# Designing a minibinder against Cpar_0662

The target was the UPF0301 protein Cpar_0662 from Chlorobaculum parvum.

Target sequence: MDNEFEMLKAGKLLIASANLLESNFKRTVLLMCEHNDEGSIGFILNKPMEFKVCEAISGFDEIDEPLHMGGPVQVDTVHFLHTRGDVIDDAQEVLPGLFWGGDKEQLSYLINTGVIRPSEVRFFLGYAGWSAGQLKDEFEEGSWYTADASNEQVFTDEYERMWSRTVRSKGGDYCLVANSPELPGMN

Starting minibinder: MDEELLEYIEKKLPEIEALVKYAKTVDLPDTFFKHAIKYIKRMIDITKEAIEEGEEELEELLEKYEKNLEEIKELFKAKKEEEKKQ

Here is the predicted structure of the unmutated complex.
Amino acid sequence: MDNEFEMLKAGKLLIASANLLESNFKRTVLLMCEHNDEGSIGFILNKPMEFKVCEAISGFDEIDEPLHMGGPVQVDTVHFLHTRGDVIDDAQEVLPGLFWGGDKEQLSYLINTGVIRPSEVRFFLGYAGWSAGQLKDEFEEGSWYTADASNEQVFTDEYERMWSRTVRSKGGDYCLVANSPELPGMN
Amino acid sequence: MDEELLEYIEKKLPEIEALVKYAKTVDLPDTFFKHAIKYIKRMIDITKEAIEEGEEELEELLEKYEKNLEEIKELFKAKKEEEKKQ
């Protein structure tokens, strides 16, 4: 239970508990991209937006995939996750074969020339951020679970069941948690 | 009442707020603004219908959607006025 915070690191999933009802994070699954003594940064994986990347970001006309709401912090900034650190400079590896950021102009060029497939990248507006000590306090309140991440989860289009599937993957009593109604107060 | 509809109305507001804030800092094409205006108007219509069906607690959300519609319209108007000066 409290050991989950100590297991948290870049590359882990952060899963909103069933009792977390705050509108930005209710029933969300995040990828933790940075976690250190100064704070943490992650991106929500299951909040696609109405707008496609090609509609909102110059230079990515080939990307017909939705833009994602990465989190409530600096929602006027764009971030991307991808699997092509082999050809994109300055990307930060988060998991083996999964990268955060890098040279955006290279990304645009390599997508437009067919070297990088649109399915290998995902774009986010804003991020989820925690200051030093904040996430630990939220774990102590029971707000989050953790799980291992895979590249498949980052690039899946199956958003509606992501939370329940990820919670269920933890096994044991989490299967009961995963069956919880999304609006528990509606009874 | 439709639980999925209420959740949909609630979850789309932060998305719209993010799009409006994004539009304040990034130079975006006319098509972005036209799509955003249409999208927010659709959400306003959906929210008004839900209120008429008895979901009066949504009045605060409706006000926020209407405020975001005004903001995006002002940004688009300002963009068009800036283009005339150039």

All structures and changes in binding described here were computed, and none was measured.

## Helices 1 and 2 along the target's loops

Step 1 made the edit K11Q in binder helix 1, where the lysine had no lasting contact with the target. On this prediction, the edit would make binding stronger, and it entered the running best. The glutamine formed no lasting contact either, so the contacts left the gain unexplained.

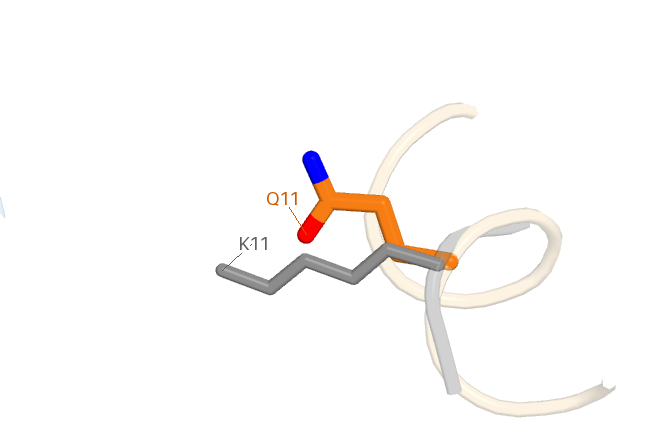
K11Q, with no target residue near enough to draw; close-ups show old side chains in gray, new ones in orange and target residues in blue. Dashes in these pictures mark polar contacts in a single prediction; a bond that most other predictions lack is treated as absent in the text.

Step 2 combined F32A and Y39F in helix 2. F32 had rested on target F51 and A56, and Y39 on target E50. Under this variant, interaction was predicted to be disfavoured. A32 only grazed target F51 and E55, while F39 lay against target E50 and F51. Binder A36 gained contact with target F51, but binder L19 lost target M49. Removing the ring at position 32 may have left a hydrophobic patch poorly covered.

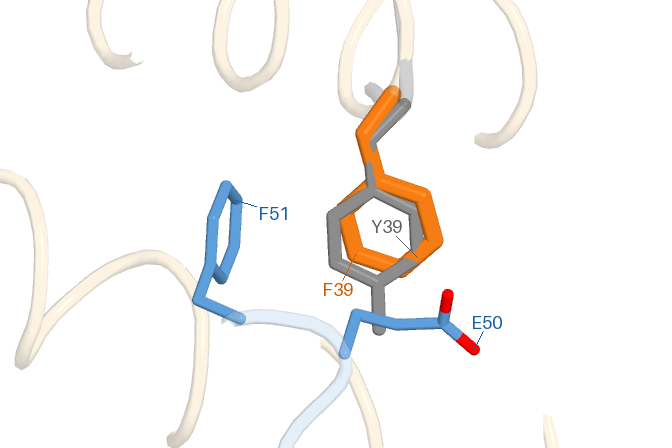
Y39F beside target E50 and F51.

Step 3 paired P14E with F32Y. P14, in helix 1, had only brushed target N24 and M69, while F32 covered target F51 and A56. The pair seemed to hurt modelled binding. Yet E14 lay against target S23 and N24, hydrogen-bonded to the serine and formed a salt bridge with target K47, and Y32 kept the old ring's partners. The cost of stripping water from the new polar groups may have outweighed these gains.

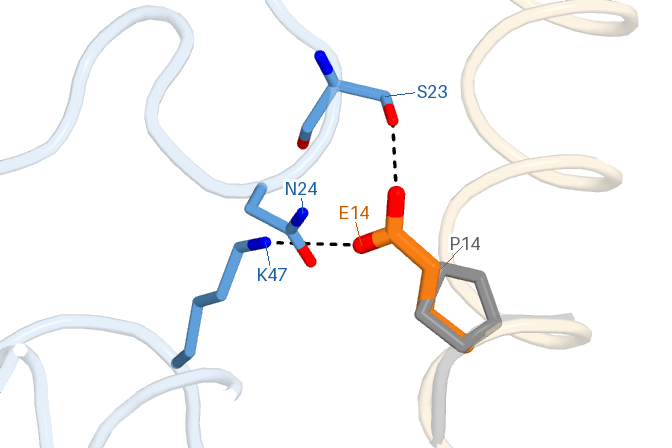
P14E with target S23, N24 and K47.

Step 4 introduced A18P and Y39F. A18 had sat in helix 1 against target M69 and V75, and Y39 against target E50. Binding was predicted to be much weaker. Both new residues kept those partners, and binder F32 and A36 gained target E55 and F51, respectively. However, binder K21 lost target V75 and binder T25 lost target D76. Proline lacks the amide hydrogen needed for helical hydrogen bonding and may have distorted this stretch.

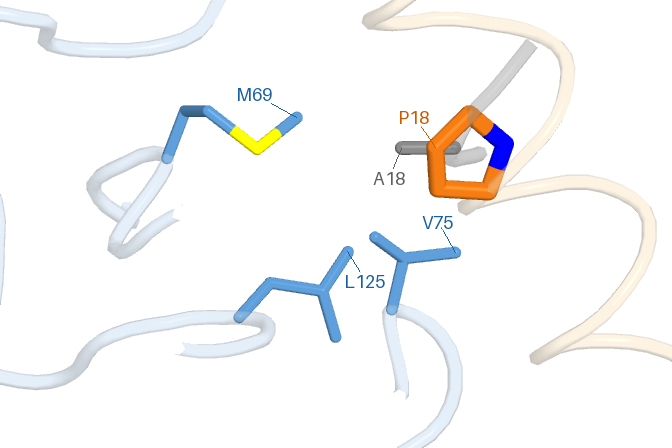
A18P with target M69, V75 and L125.

Step 5 made E3K and H35F. E3, early in helix 1, had touched target L183, while H35 in helix 2 lay on target E50 and F51 and hydrogen-bonded to target E55. Interaction was strongly disfavoured in the prediction, and the binder could not be placed with confidence. Phenylalanine cannot supply that hydrogen bond, but the charge reversal at position 3 could also have been responsible.

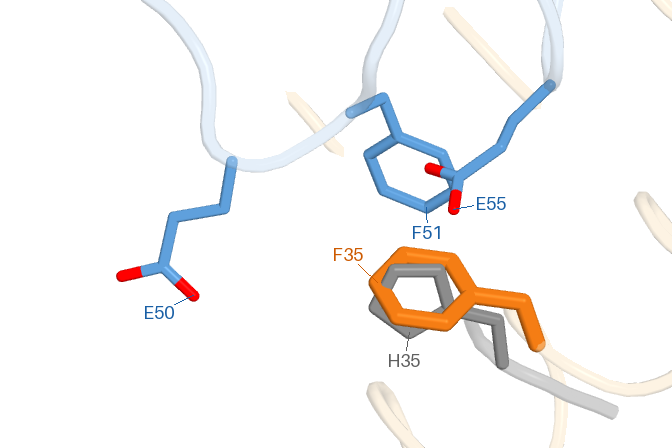
H35F with target E50, F51 and E55.

Step 6 combined E7L and E15K in helix 1. E7 had formed a salt bridge with target K26, though close to the like-charged target E182. E15 had touched target M49 and hydrogen-bonded to the backbone of target E50. These edits seemed to hurt computed binding severely, and no reliable binding arrangement emerged. Losing both carboxylates may have removed polar anchors for the helix.

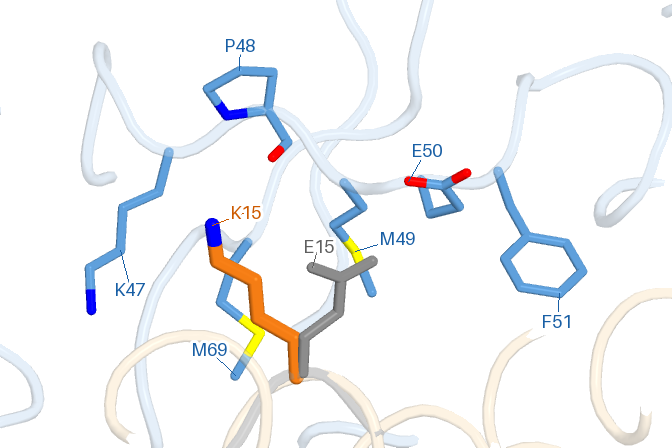
E15K laid onto the earlier design's pose, with target K47, P48, M49, E50, F51 and M69.

Step 7 paired P14I with Y39F, replacing the proline that skimmed target N24 and M69 and the tyrosine on target E50. On this prediction, the pair would strengthen binding, and both edits joined K11Q in the running best. I14 settled against target S23, F39 stayed on target E50, and binder E15 gained side contact with that glutamate too. Isoleucine plausibly offered a more regular helix and more nonpolar surface, although neither edit was tested alone.

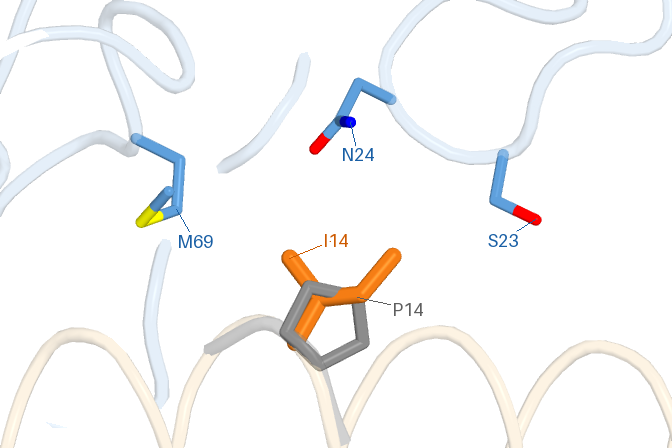
P14I with target S23, N24 and M69.

## The end of helix 1 and the interface margins

Step 8 made A23H and T25V late in helix 1. A23 had no sustained target contact, whereas T25 leaned on target D76. Under this variant, interaction was expected to be strongly disfavoured. H23 found no partner, and V25 scarcely reached target D76. Binder F32 lost target A56, although binder H35 gained a hydrogen bond to target E50. Valine lacks the hydroxyl that may suit an aspartate neighbour, and the bulkier histidine may have disturbed the binder's fold.

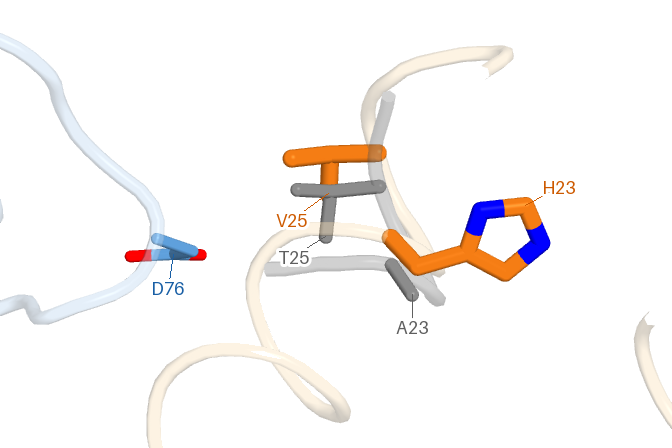
T25V and A23H, with target D76.

Step 9 joined A23H to E53N in helix 2, where neither original residue had engaged the target. The combination seemed to hurt predicted binding greatly. The replacements also stayed out of contact, while binder F32 gained target E55 and binder F39 gained target F51, which did not explain the loss. Its presence in both steps 8 and 9 made A23H a suspect, perhaps through crowding within the binder, but it was never isolated.

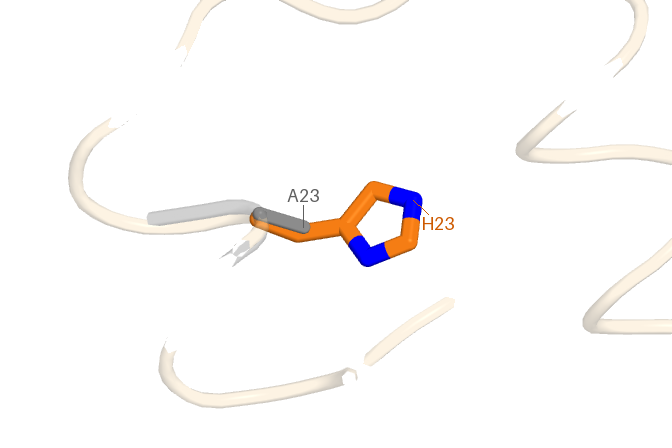
A23H, with no target residue near enough to draw.

Step 10 combined P29L, in the loop after helix 1, with E57N in helix 3. P29 had grazed target E55, and E57 had no regular partner on the target. The prediction was for weaker binding. L29 just reached target C54, N57 remained out of contact, and binder H35 gained target E50. The cause may have lain in the binder's own shape, since proline restrains a loop and asparagine favours helices less than glutamate does.

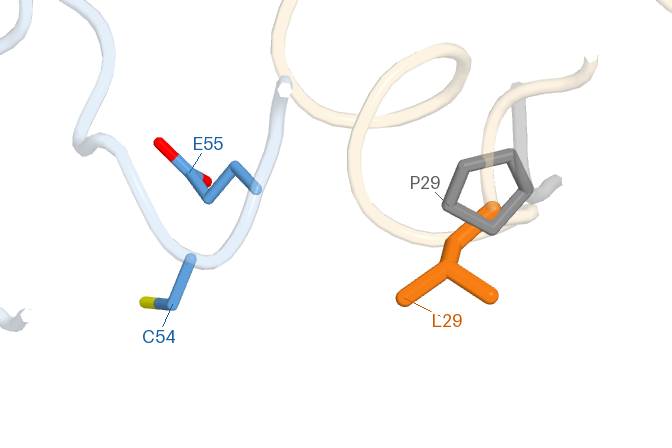
P29L near target C54 and E55.

Step 11 introduced E3Q and A36N, at residues that had only lightly touched target E182 and F51, respectively. Modelled interaction was heavily disfavoured, and the binder's placement became uncertain. A polar asparagine in helix 2 may have been ill suited to the target's nearby aromatic ring. However, this variant, like that of step 5, also removed the negative charge at position 3.

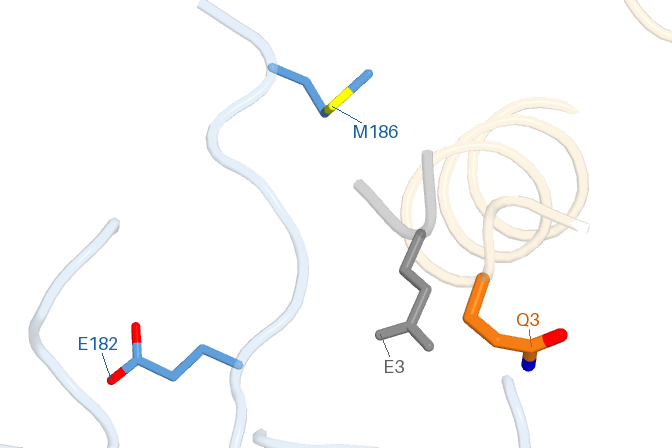
E3Q near target E182 and M186.

## The hydrophobic patches and their surroundings

Step 12 tested A18P alone, at the alanine facing target M69 and V75. The edit seemed to hurt computed binding. Proline kept both partners, which pointed to backbone strain as the likely cost and was consistent with step 4.

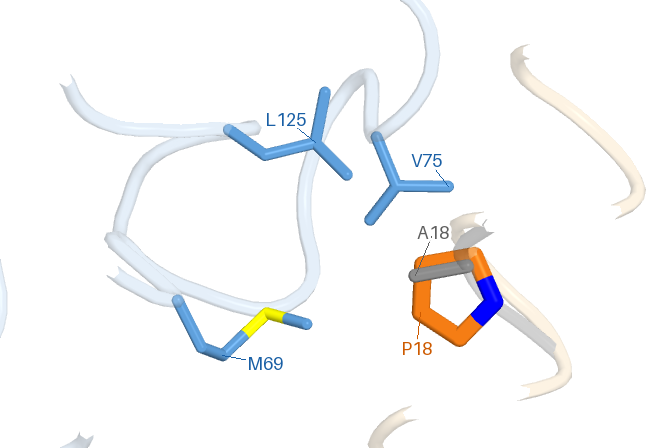
A18P beside target M69, V75 and L125.

Step 13 made Y22L in helix 1. The tyrosine had nestled among target A56, D76, V78 and L125 and hydrogen-bonded to the backbone of the alanine. On this prediction, the edit would weaken binding. Leucine retained only target D76 and L125, and binder T25 lost target D76. The site apparently needed the ring's reach, its hydroxyl or both, and leucine offered neither.

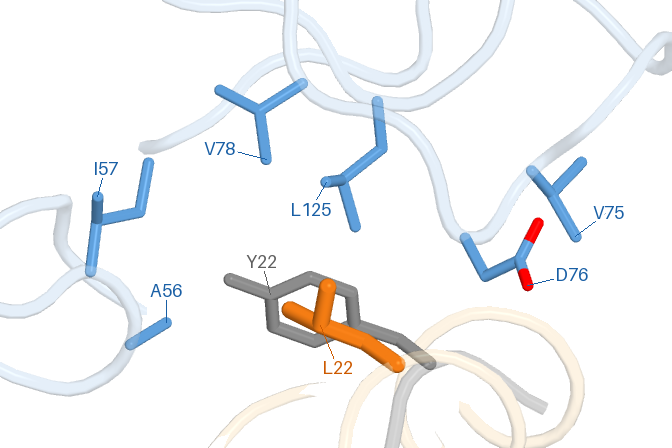
Y22L among target A56, I57, V75, D76, V78 and L125.

Step 14 paired K21R with H35Q. K21 had lain along target V75 and D76, while H35 touched target F51 and hydrogen-bonded to target E55. Under this variant, interaction was predicted to be disfavoured. R21 kept only target V75, Q35 preserved the histidine's contacts, and binder K12 gained target E50. Glutamine may have fitted the target's phenylalanine less well than a ring did, though the arginine could also have contributed.

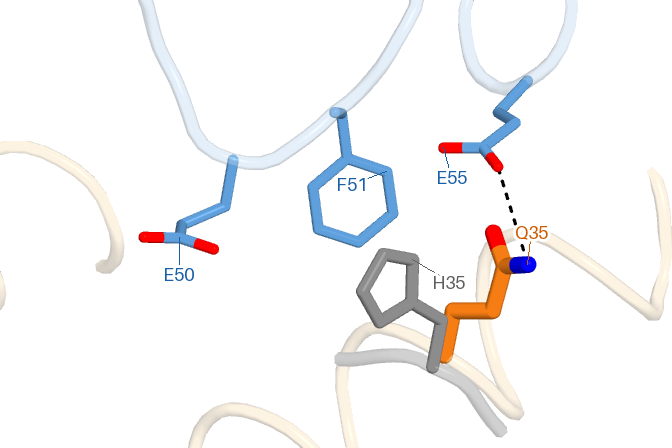
H35Q with target E50, F51 and E55.

Step 15 combined M1S, at the binder's non-contacting N terminus, with K21E, at the lysine beside target V75 and D76. The pair seemed to matter little for predicted binding, and the running best was retained. S1 stayed out of contact, and E21 kept only target V75. Tolerance of the reversed charge suggested that neither a positive charge here nor contact with target D76 was essential.

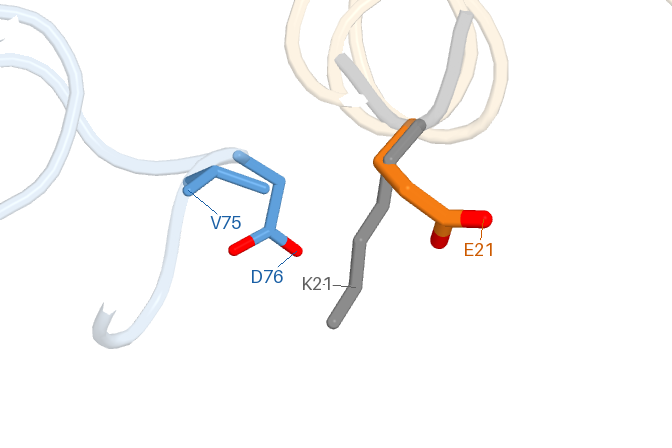
K21E beside target V75 and D76.

Step 16 isolated P29L, at the loop proline that brushed target E55. Binding was computed to be weaker. Leucine held no persistent target contact, and with so little contact at stake, the proline's likely value lay in shaping the loop.

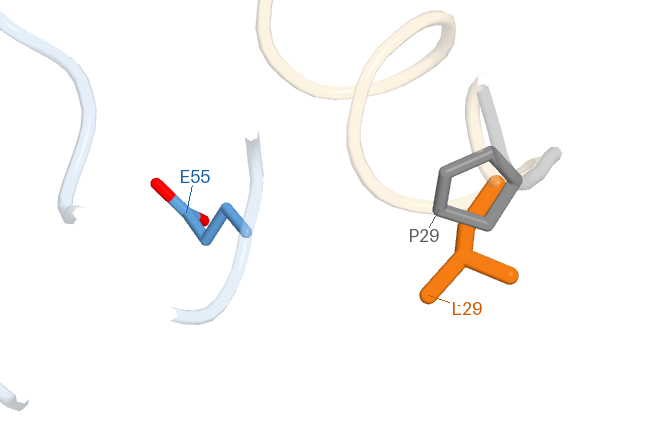
P29L near target E55.

Step 17 isolated F32A, removing the ring that covered target F51 and A56. Interaction was expected to be disfavoured. As in step 2, alanine only skimmed target F51 and E55, and binder L19 lost target M49. The ring therefore appeared both to fill this patch and to support neighbouring contacts.

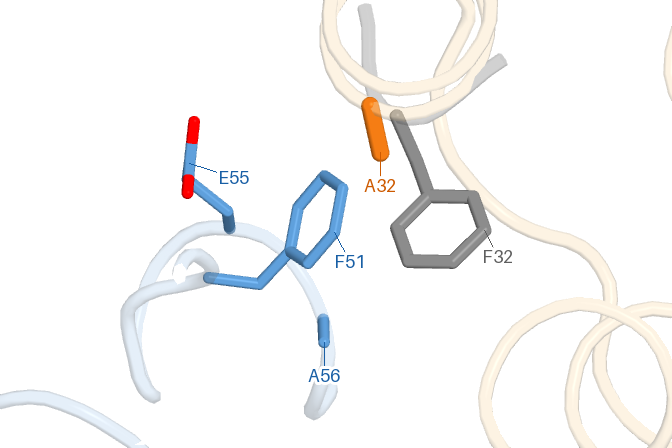
F32A with target F51, E55 and A56.

Step 18 tested M1S alone, where methionine had no regular target contact. The edit seemed not to matter for modelled binding and was not adopted. Serine likewise made no steady contact, as might be expected of a free chain end.

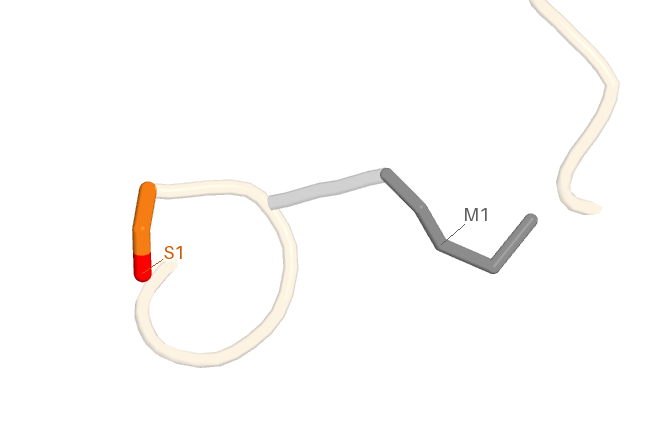
M1S, with the old binder laid onto the new pose and no target residue near enough to draw.

## The interface as a whole

The best design carried K11Q, P14I and Y39F. Its interface was modelled with confidence, and it was predicted to bind more strongly than the starting design.

Final sequence: MDEELLEYIEQKLIEIEALVKYAKTVDLPDTFFKHAIKFIKRMIDITKEAIEEGEEELEELLEKYEKNLEEIKELFKAKKEEEKKQ

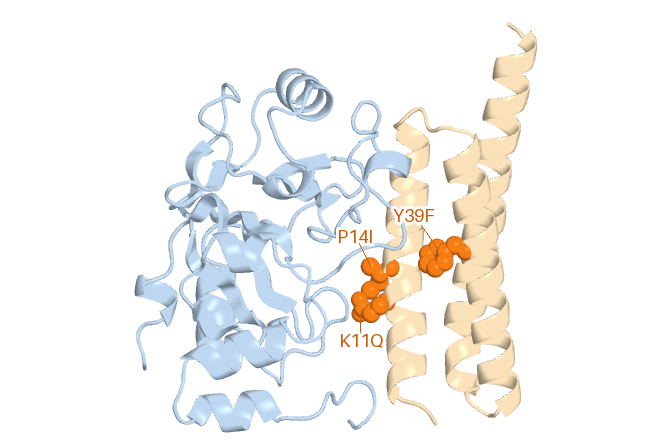
The final complex, with the target in pale blue, the binder in pale orange and side chains that differ from the start as orange spheres.

The predictions favoured a hydrophobic centre with polar contacts around it. Single edits gave the clearest evidence, supporting tyrosine at binder position 22 to reach target A56, V78 and L125, phenylalanine at 32 to cover target F51 and A56, alanine over proline at 18 against target M69 and V75, and proline in the loop at 29. Binder L19 also lay on target M49 and F51 but was never varied.

Glutamine was favoured over lysine at position 11, and in the final model it hydrogen-bonded to target K47 and the backbone of target S23, bonds not seen in step 1. Nonpolar I14 and F39 were supported only as a pair. Paired edits also argued, less directly, for keeping binder E7 against target K26, binder E15 at the backbone of target E50, binder T25 by target D76 and binder H35 by target F51 and E55.

The predictions weighed against proline at position 18 and smaller side chains at 22 or 32. More tentatively, they discouraged enlarging A23, making A36 polar or removing the charge of E3. Position 1 tolerated serine and position 21 tolerated glutamate, while added contacts alone did not guarantee better predicted binding.